# Reading the interface of a minibinder for a mycobacterial NTF2 family protein

The target is a nuclear transport factor 2 (NTF2) family protein from Mycobacterium sp., possibly just one domain of it.

Target sequence: MNDPVAATSDARGLATALGPIPAMRQAVIMDVFATMDAGDVDAMVAHMTDDVSTQFGNLPEVCGKPAFRALFQQVGQAIKGLRHEVLDLWHAVEDFDIWVVRLNVAYQLLDGNTVTLPCCNVFRMRGDLICDYRVYMDIGPVLNGAAAQGV

Starting design: MKKRNRGERLYSRDEAVAIFDQFRNVMPPKGADPEEFRSLLDEDGEYTLEEIVDVMREYLEEVREANR

A model of the two together, with the target as the first chain:
């Protein structure tokens, strides 16, 4: 059974100190969002395995860093920028390999409007690297906006 | 040739504080402060992610102890 304090991402999220393994993995995940917000794809994929599996919303699953880079670049053509606001972060009960993040993503569209969308990310870690990255969101408002802009 | 893995990337003080600041949004104990964390790092310092995590864990434990 989870310790209720350790299982929640509340105002007292560090009331139970993390051991070095989960603390490192949490820092990796947070740096993925920081590097993504900065547009630094090289730093972002440095946190991933060479065979990383990724799936972004309803788009087809892709494998490997080159495929992820291509997907990130395609989405990047539709926006001026993005910013992640992490709301909650959890790991599986007895498993520091699986992490769930609830967040909002603010997309700055090419027309100057901002669209903020709810999002859930699920990560699987292999050591301190991400080997599986699933993004659950409806990206339609961003992509449809890009089509309207002539992207 | 430098080996490509996460343990060899070095982070600046500003990058370490940015990681801490995003971390703070989720779960810092009461009284955790990004500027206080910044003061634990050297202005010209270069840190691995593991070193940043160690400093963060030590700092947050000090904050917890101060809240008792």
């Amino acid at each position: 059974m989870n310790d209720p304090v350790a299982a929640t991402s509340d105002a007292r999220g560090l009331a139970t100190a993390l051991g070095p393994i989960p603390a490192m993995r949490q820092a990796v995940i947070m740096d993925v969002f920081a590097t993504m917000d900065a547009g630094d794809v090289d730093a972002m994929v440095a946190h991933m395995t060479d065979d990383v599996s990724t799936q972004f919303g309803n788009l087809p699953e892709v494998c490997g860093k080159p495929a992820f880079r291509a997907l990130f670049q395609q989405v990047g053509q539709a926006i001026k920028g993005l910013r992640h606001e992490v709301l909650d972060l959890w790991h599986a009960v007895e498993d520091f390999d699986i992490w769930v993040v609830r967040l909002n993503v603010a997309y700055q569209l090419l027309d100057g409007n901002t669209v903020t969308l709810p999002c859930c990310n699920v990560f699987r870690m292999r050591g301190d690297l991400i080997c599986d990255y699933r993004v659950y969101m409806d990206i339609g408002p961003v992509l449809n906006g890009a089509a309207a802009q002539g992207v | 040739m430098k080996k490509r893995n996460r343990g060899e990337r070095l982070y600046s003080r500003d990058e370490a504080v940015a990681i801490f600041d995003q971390f703070r949004n989720v779960m810092p104990p009461k009284g955790a402060d990004p500027e206080e964390f910044r003061s634990l790092l050297d202005e010209d310092g270069e840190y691995t992610l593991e070193e940043i995590v160690d400093v963060m864990r030590e700092y947050l434990e000090e904050v917890r102890e101060a809240n008792r």

The starting design is a 68-residue helical minibinder, and the model cannot say with confidence where it sits on the target. Every structure and binding effect here comes from computation, not measurement. Each mutant is built on the best design so far, called the baseline, and compared with it. Changes always refer to the binder.

## 1. R9E and L60F

R9E reverses a charge in the binder's opening loop, and L60F puts an aromatic ring on helix 3. Neither original residue has a known partner.

Predicted binding by this mutant trails that of the baseline. It too lacks a reliable pose, so contacts cannot explain the decline.

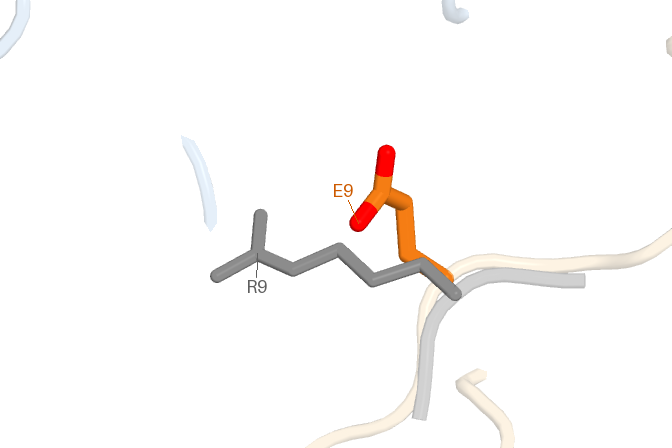
R9E, with the old binder overlaid on the new pose, the old side chain gray and the new one orange; target residues, blue in these close-ups, are too distant to appear. Dashes in these pictures mark polar contacts in a single prediction; the discussion ignores those that don't recur across predictions.

## 2. R9E and Q22Y

R9E now comes with Q22Y, which replaces an amide on helix 1 with a large phenol. Neither old side chain has contacts to assign.

When these changes enter the baseline, predicted binding declines. The binder's placement stays uncertain, and both changes are dropped.

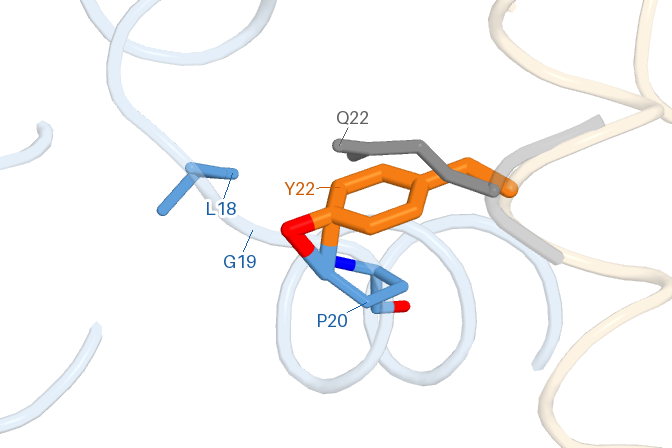
Q22Y near target Leu18, Gly19 and Pro20, with the old binder overlaid on the new pose.

## 3. R6F and Q22F

Phenylalanine replaces both Arg6 in the opening loop and Gln22 on helix 1, polar residues with no established partners.

From what the model says, the pair likely diminishes binding. No dependable pose emerges, so extra hydrophobic surface is apparently not enough in itself.

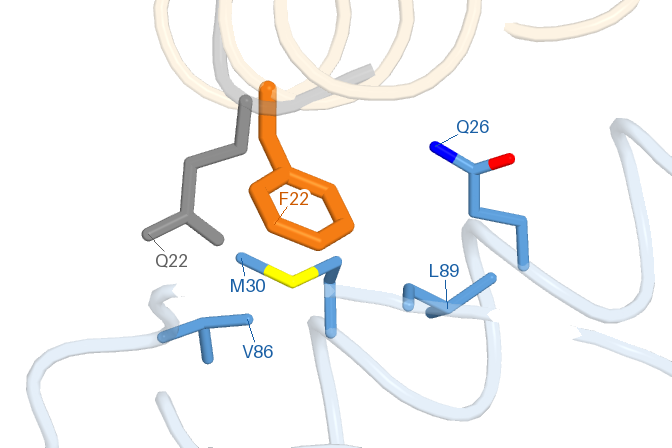
Q22F near target Gln26, Met30, Val86 and Leu89, with the old binder overlaid on the new pose.

## 4. I19E and R64Q

I19E puts an acid in place of a hydrophobic residue on helix 1, and R64Q removes a charge from helix 3. What the old residues touch is unknown.

Modelled with the target, this mutant seems a weaker binder. Again there is no trustworthy interface to interpret, and the starting design remains the baseline.

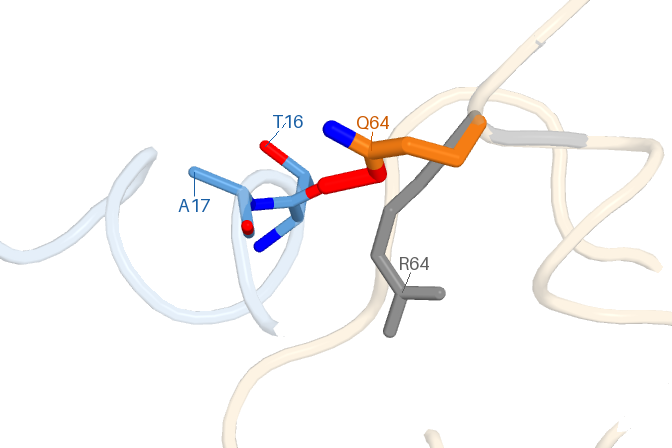
R64Q near target Thr16 and Ala17, with the old binder overlaid on the new pose.

## 5. Q22L and E50P

Q22L on helix 1 and E50P on helix 3 make two polar positions nonpolar. Neither has a defined contact beforehand.

Predicted binding surpasses that of the baseline, and both changes are carried forward. A confident pose appears, with binder Leu22 against target Met30 and Ala34, and binder Pro50 against target Met24.

These hydrophobic partners plausibly suit leucine and proline better than an amide and an acid. Proline also fits near the start of a helix, where its missing backbone NH costs little. Neither change can take sole credit.

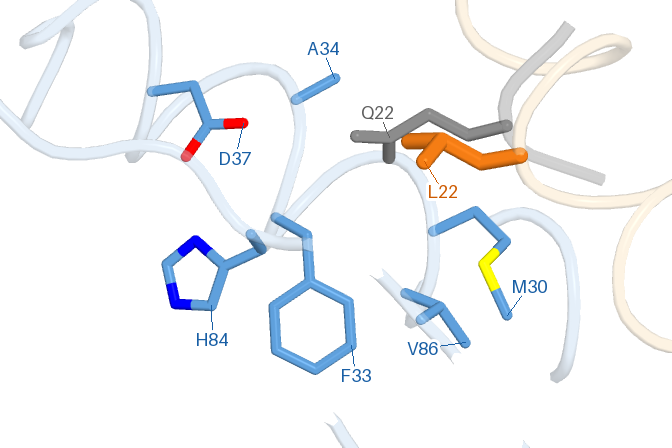
Q22L among target Met30, Phe33, Ala34, Asp37, His84 and Val86.

## 6. P28A and P50T

P28A alters a loop proline that only grazes target Leu14. P50T replaces the proline resting on target Met24.

With these changes, predicted binding declines. Binder Thr50 still meets Met24, but Ala28 has no lasting contact and the pose shifts. Binder Leu22 loses target Met30 to Ile19, Phe23 trades target Gln26 for Phe33 and Val86, and Pro29 leaves target Leu14. The prolines' rigidity may help maintain the baseline's fit.

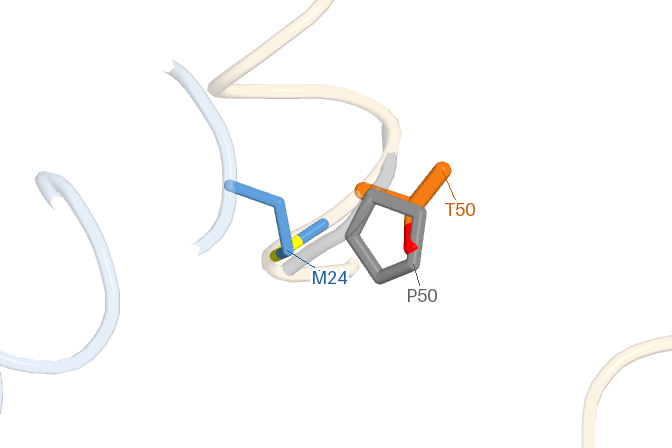
P50T beside target Met24.

## 7. V26L and M27E

V26L enlarges a loop residue lying against target Val86, Asp88 and Leu89. M27E puts a charge in place of the methionine touching target Ala17.

The model suggests that this pair diminishes binding. Binder Leu26 keeps the valine's partners and adds target Met30, while Glu27 merely brushes target Leu14. A carboxylate may be unwelcome by this nonpolar loop, though the leucine could also be responsible.

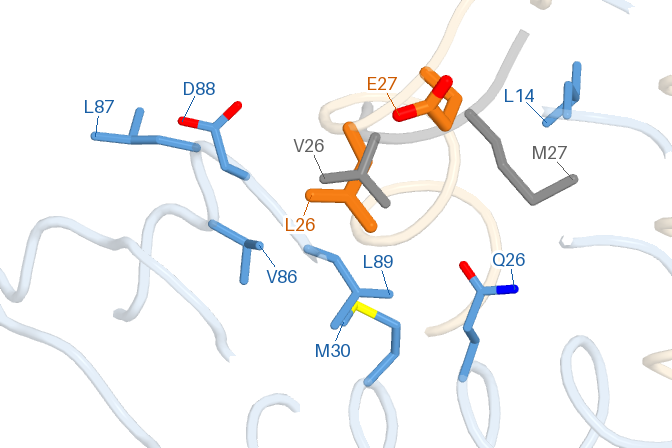
V26L and M27E with target Leu14, Gln26, Met30 and Val86 through Leu89.

## 8. P50Y and R57V

Both changes fall on helix 3. Binder Pro50 touches target Met24, while Arg57 hydrogen-bonds to the backbone of target Leu18 and lies against Leu18, Pro20 and Ala23.

In the model, this mutant appears a far weaker binder, and its pose becomes unreliable. Valine has neither arginine's reach nor its hydrogen-bond donors, and tyrosine may be too bulky at position 50.

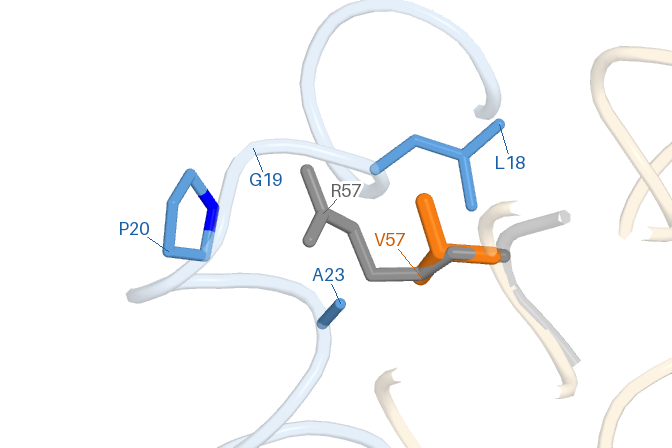
R57V with target Leu18, Gly19, Pro20 and Ala23.

## 9. R6P and L60Y

R6P stiffens the opening loop at a residue with no steady target contact. L60Y enlarges a helix 3 residue that touches target Leu18.

Predicted binding falls far behind that of the baseline, with no confident placement left. Tyrosine might crowd Leu18, or proline might misdirect the loop; this mutant cannot separate the two.

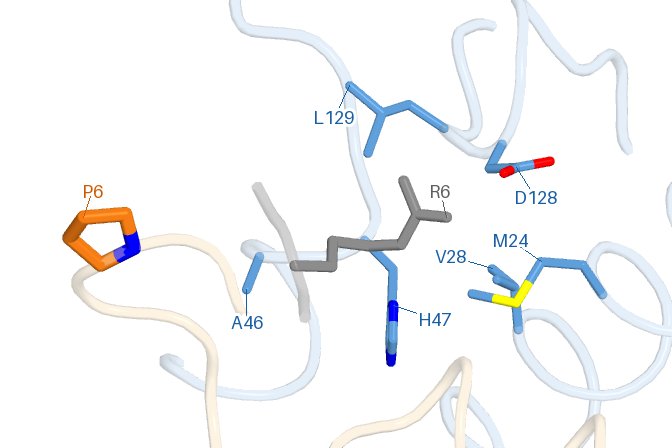
R6P near target Met24, Val28, Ala46 and His47, with the mutant overlaid on the baseline's pose.

## 10. M27S and E36D

M27S makes the loop residue touching target Ala17 small and polar. E36D shortens an acid on helix 2 that has no regular partner on the target.

When both are introduced, predicted binding improves greatly, and this mutant becomes the baseline. Neither new residue holds a steady contact. Elsewhere, binder Leu22 gains target Phe33, while Arg57 and Leu60 stop packing against target Leu18. Binder Arg64 also nears target Arg12, a like charge.

These contacts do not explain so large a gain. An indirect effect on the binder's shape is possible.

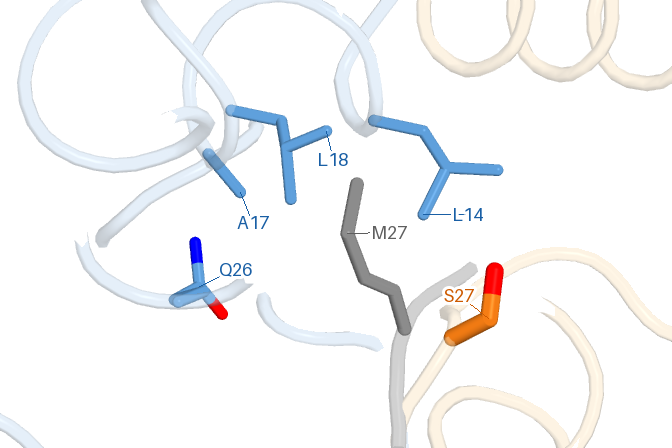
M27S with target Leu14, Ala17, Leu18 and Gln26.

## 11. E8A and A32V

E8A removes a charge from one binder loop, and A32V adds a branched side chain to another. Neither original residue consistently touches the target.

According to the model, the pair likely diminishes binding severely, and the pose becomes uncertain. No lost side-chain contact accounts for this, although valine could restrict the shapes its loop can adopt.

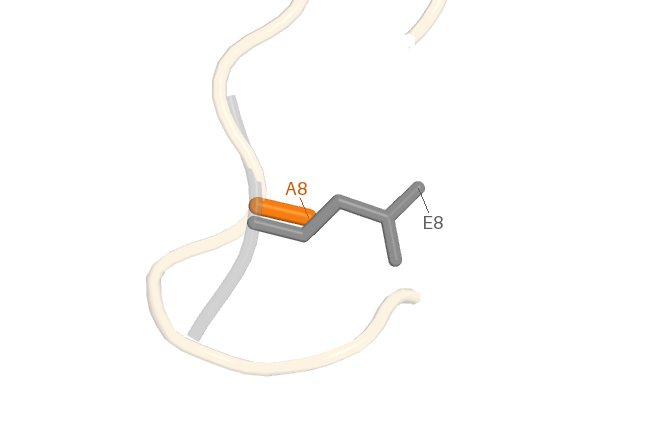
E8A, with no target residue close enough to be drawn.

## 12. R4K and E65W

R4K swaps one basic residue for another at a loop position without steady target contact. E65W replaces a helix 3 glutamate that lies against target Arg12 and forms a salt bridge with it.

This mutant is modelled as a much weaker binder, with no dependable pose. Tryptophan cannot form that salt bridge, a plausible cause, though R4K may contribute.

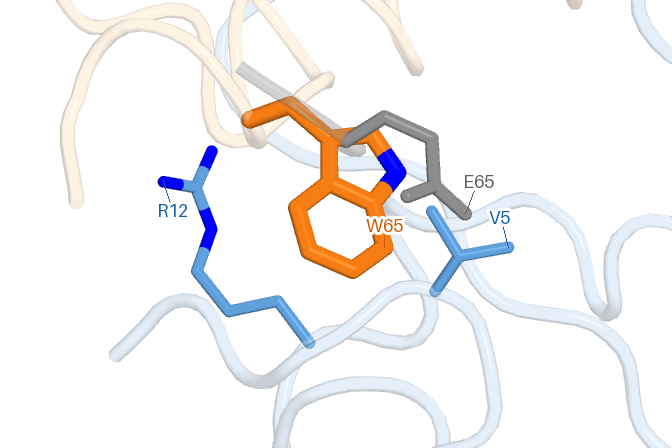
E65W with target Val5 and Arg12.

## 13. I19L and F23N

Both changes lie on helix 1. Binder Ile19 touches target Ala27 and Asp31, and Phe23 covers target Gln26, Ala27 and Met30.

Predicted binding trails that of the baseline. Binder Leu19 trades Ala27 for Met30, and Asn23 hydrogen-bonds to Gln26. The pose shifts: binder Leu49 and Arg64 find new contacts, but Leu22 loses target Phe33, and Asn25 loses its hydrogen bond to the backbone of target Val86. Those losses may outweigh the gains.

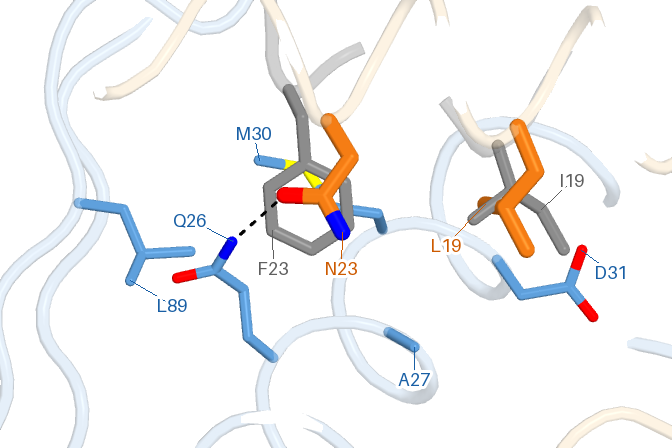
F23N and I19L with target Gln26, Ala27, Met30, Asp31 and Leu89.

## 14. P50E and R57A

P50E restores the starting glutamate where proline meets target Met24. R57A truncates the arginine that hydrogen-bonds to the backbone of target Leu18 and lies across Gly19, Pro20 and Ala23.

With this pair, predicted binding declines sharply and the model can no longer place the binder. As in mutant 8, these helix 3 positions seem important, but changing them together hides their separate contributions.

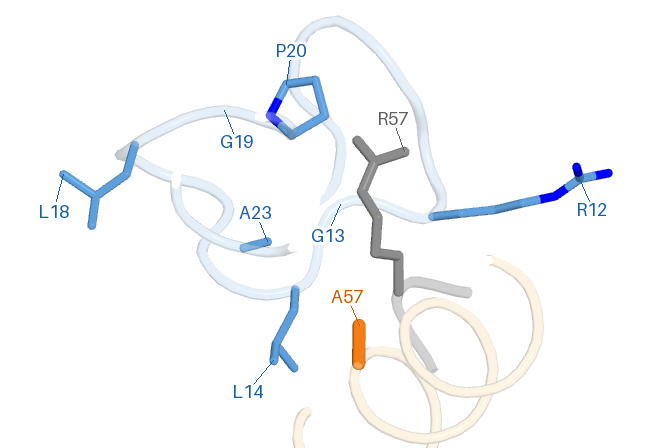
R57A with target Arg12, Leu14, Leu18, Gly19, Pro20 and Ala23.

## 15. E8A and F23N

Two earlier changes are recombined. Binder Glu8 has no steady contact, and Phe23 rests on target Gln26, Ala27 and Met30.

The model indicates that the pair likely enhances binding, and both are kept. Binder Ala8 makes no lasting contact, while Asn23 hydrogen-bonds to Gln26 and still touches Met30. An amide plausibly suits a glutamine partner. Binder Arg9 gains target Ala43, and Arg64 moves from the like-charged target Arg12 to Ala17.

Mutants 11 and 13 share this mutant's parent, so suspicion for their declines now falls on A32V and I19L, though neither is tested alone.

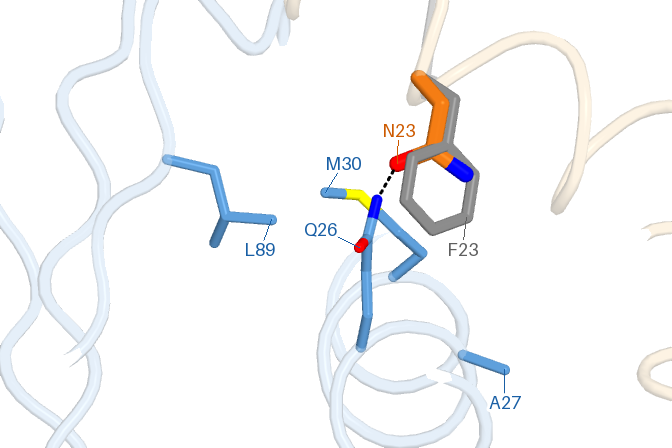
F23N with target Gln26, Ala27, Met30 and Leu89.

## 16. R4N and S39A

R4N removes a charge from the opening loop, and S39A removes a hydroxyl from helix 2. Neither old residue has a steady partner on the target.

Modelled in the complex, this mutant seems a stronger binder, and both changes stay. Neither new residue makes a lasting contact, and binder Met1 replaces Arg9 against target Ala43. Alanine may stabilize the helix, but the contacts offer little explanation.

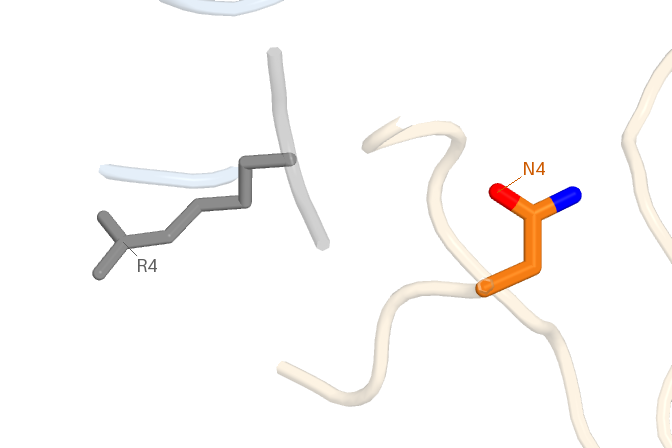
R4N, with the old binder overlaid on the new pose and no target residue close enough to be drawn.

## The resulting design

Mutant 16 is the best overall, with a confident pose and far better predicted binding than the start. It carries R4N, E8A, Q22L, F23N, M27S, E36D, S39A and E50P.

Final design: MKKNNRGARLYSRDEAVAIFDLNRNVSPPKGADPEDFRALLDEDGEYTLPEIVDVMREYLEEVREANR

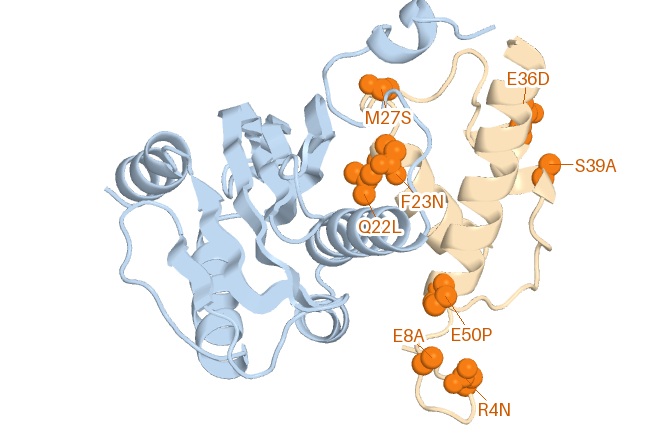
The whole final complex, with the target pale blue, the binder pale orange and side chains that differ from the start as orange spheres.

## What this target wants

The predictions favor compact nonpolar side chains along the target's helical surface from Pro20 to Ala34. Binder Ile19 meets target Ala27 and Asp31, and Leu22 covers target Met30, Phe33 and Ala34. On helix 3, binder Leu49, Pro50 and Val53 gather around target Met24. Binder Val26 extends the packing to Leu89 on a target strand.

They also favor polar side chains with specific partners. Binder Asn23 hydrogen-bonds to target Gln26, while Asn25 and Arg57 bond to the target backbone at Val86 and Leu18, respectively. Target Asp31 takes a salt bridge from binder Arg9 and a hydrogen bond from Tyr11.

The predictions argue against shortening binder Arg57 while replacing Pro50. With less certainty, because changes come in pairs, they disfavor aromatics at binder positions 22, 50, 60 and 65, glutamate at 9, 19 and 27, leucine at 19 and valine at 32. They favor keeping Ser27, Asp36 and the other retained residues that make no steady contact, although the interface alone does not explain why.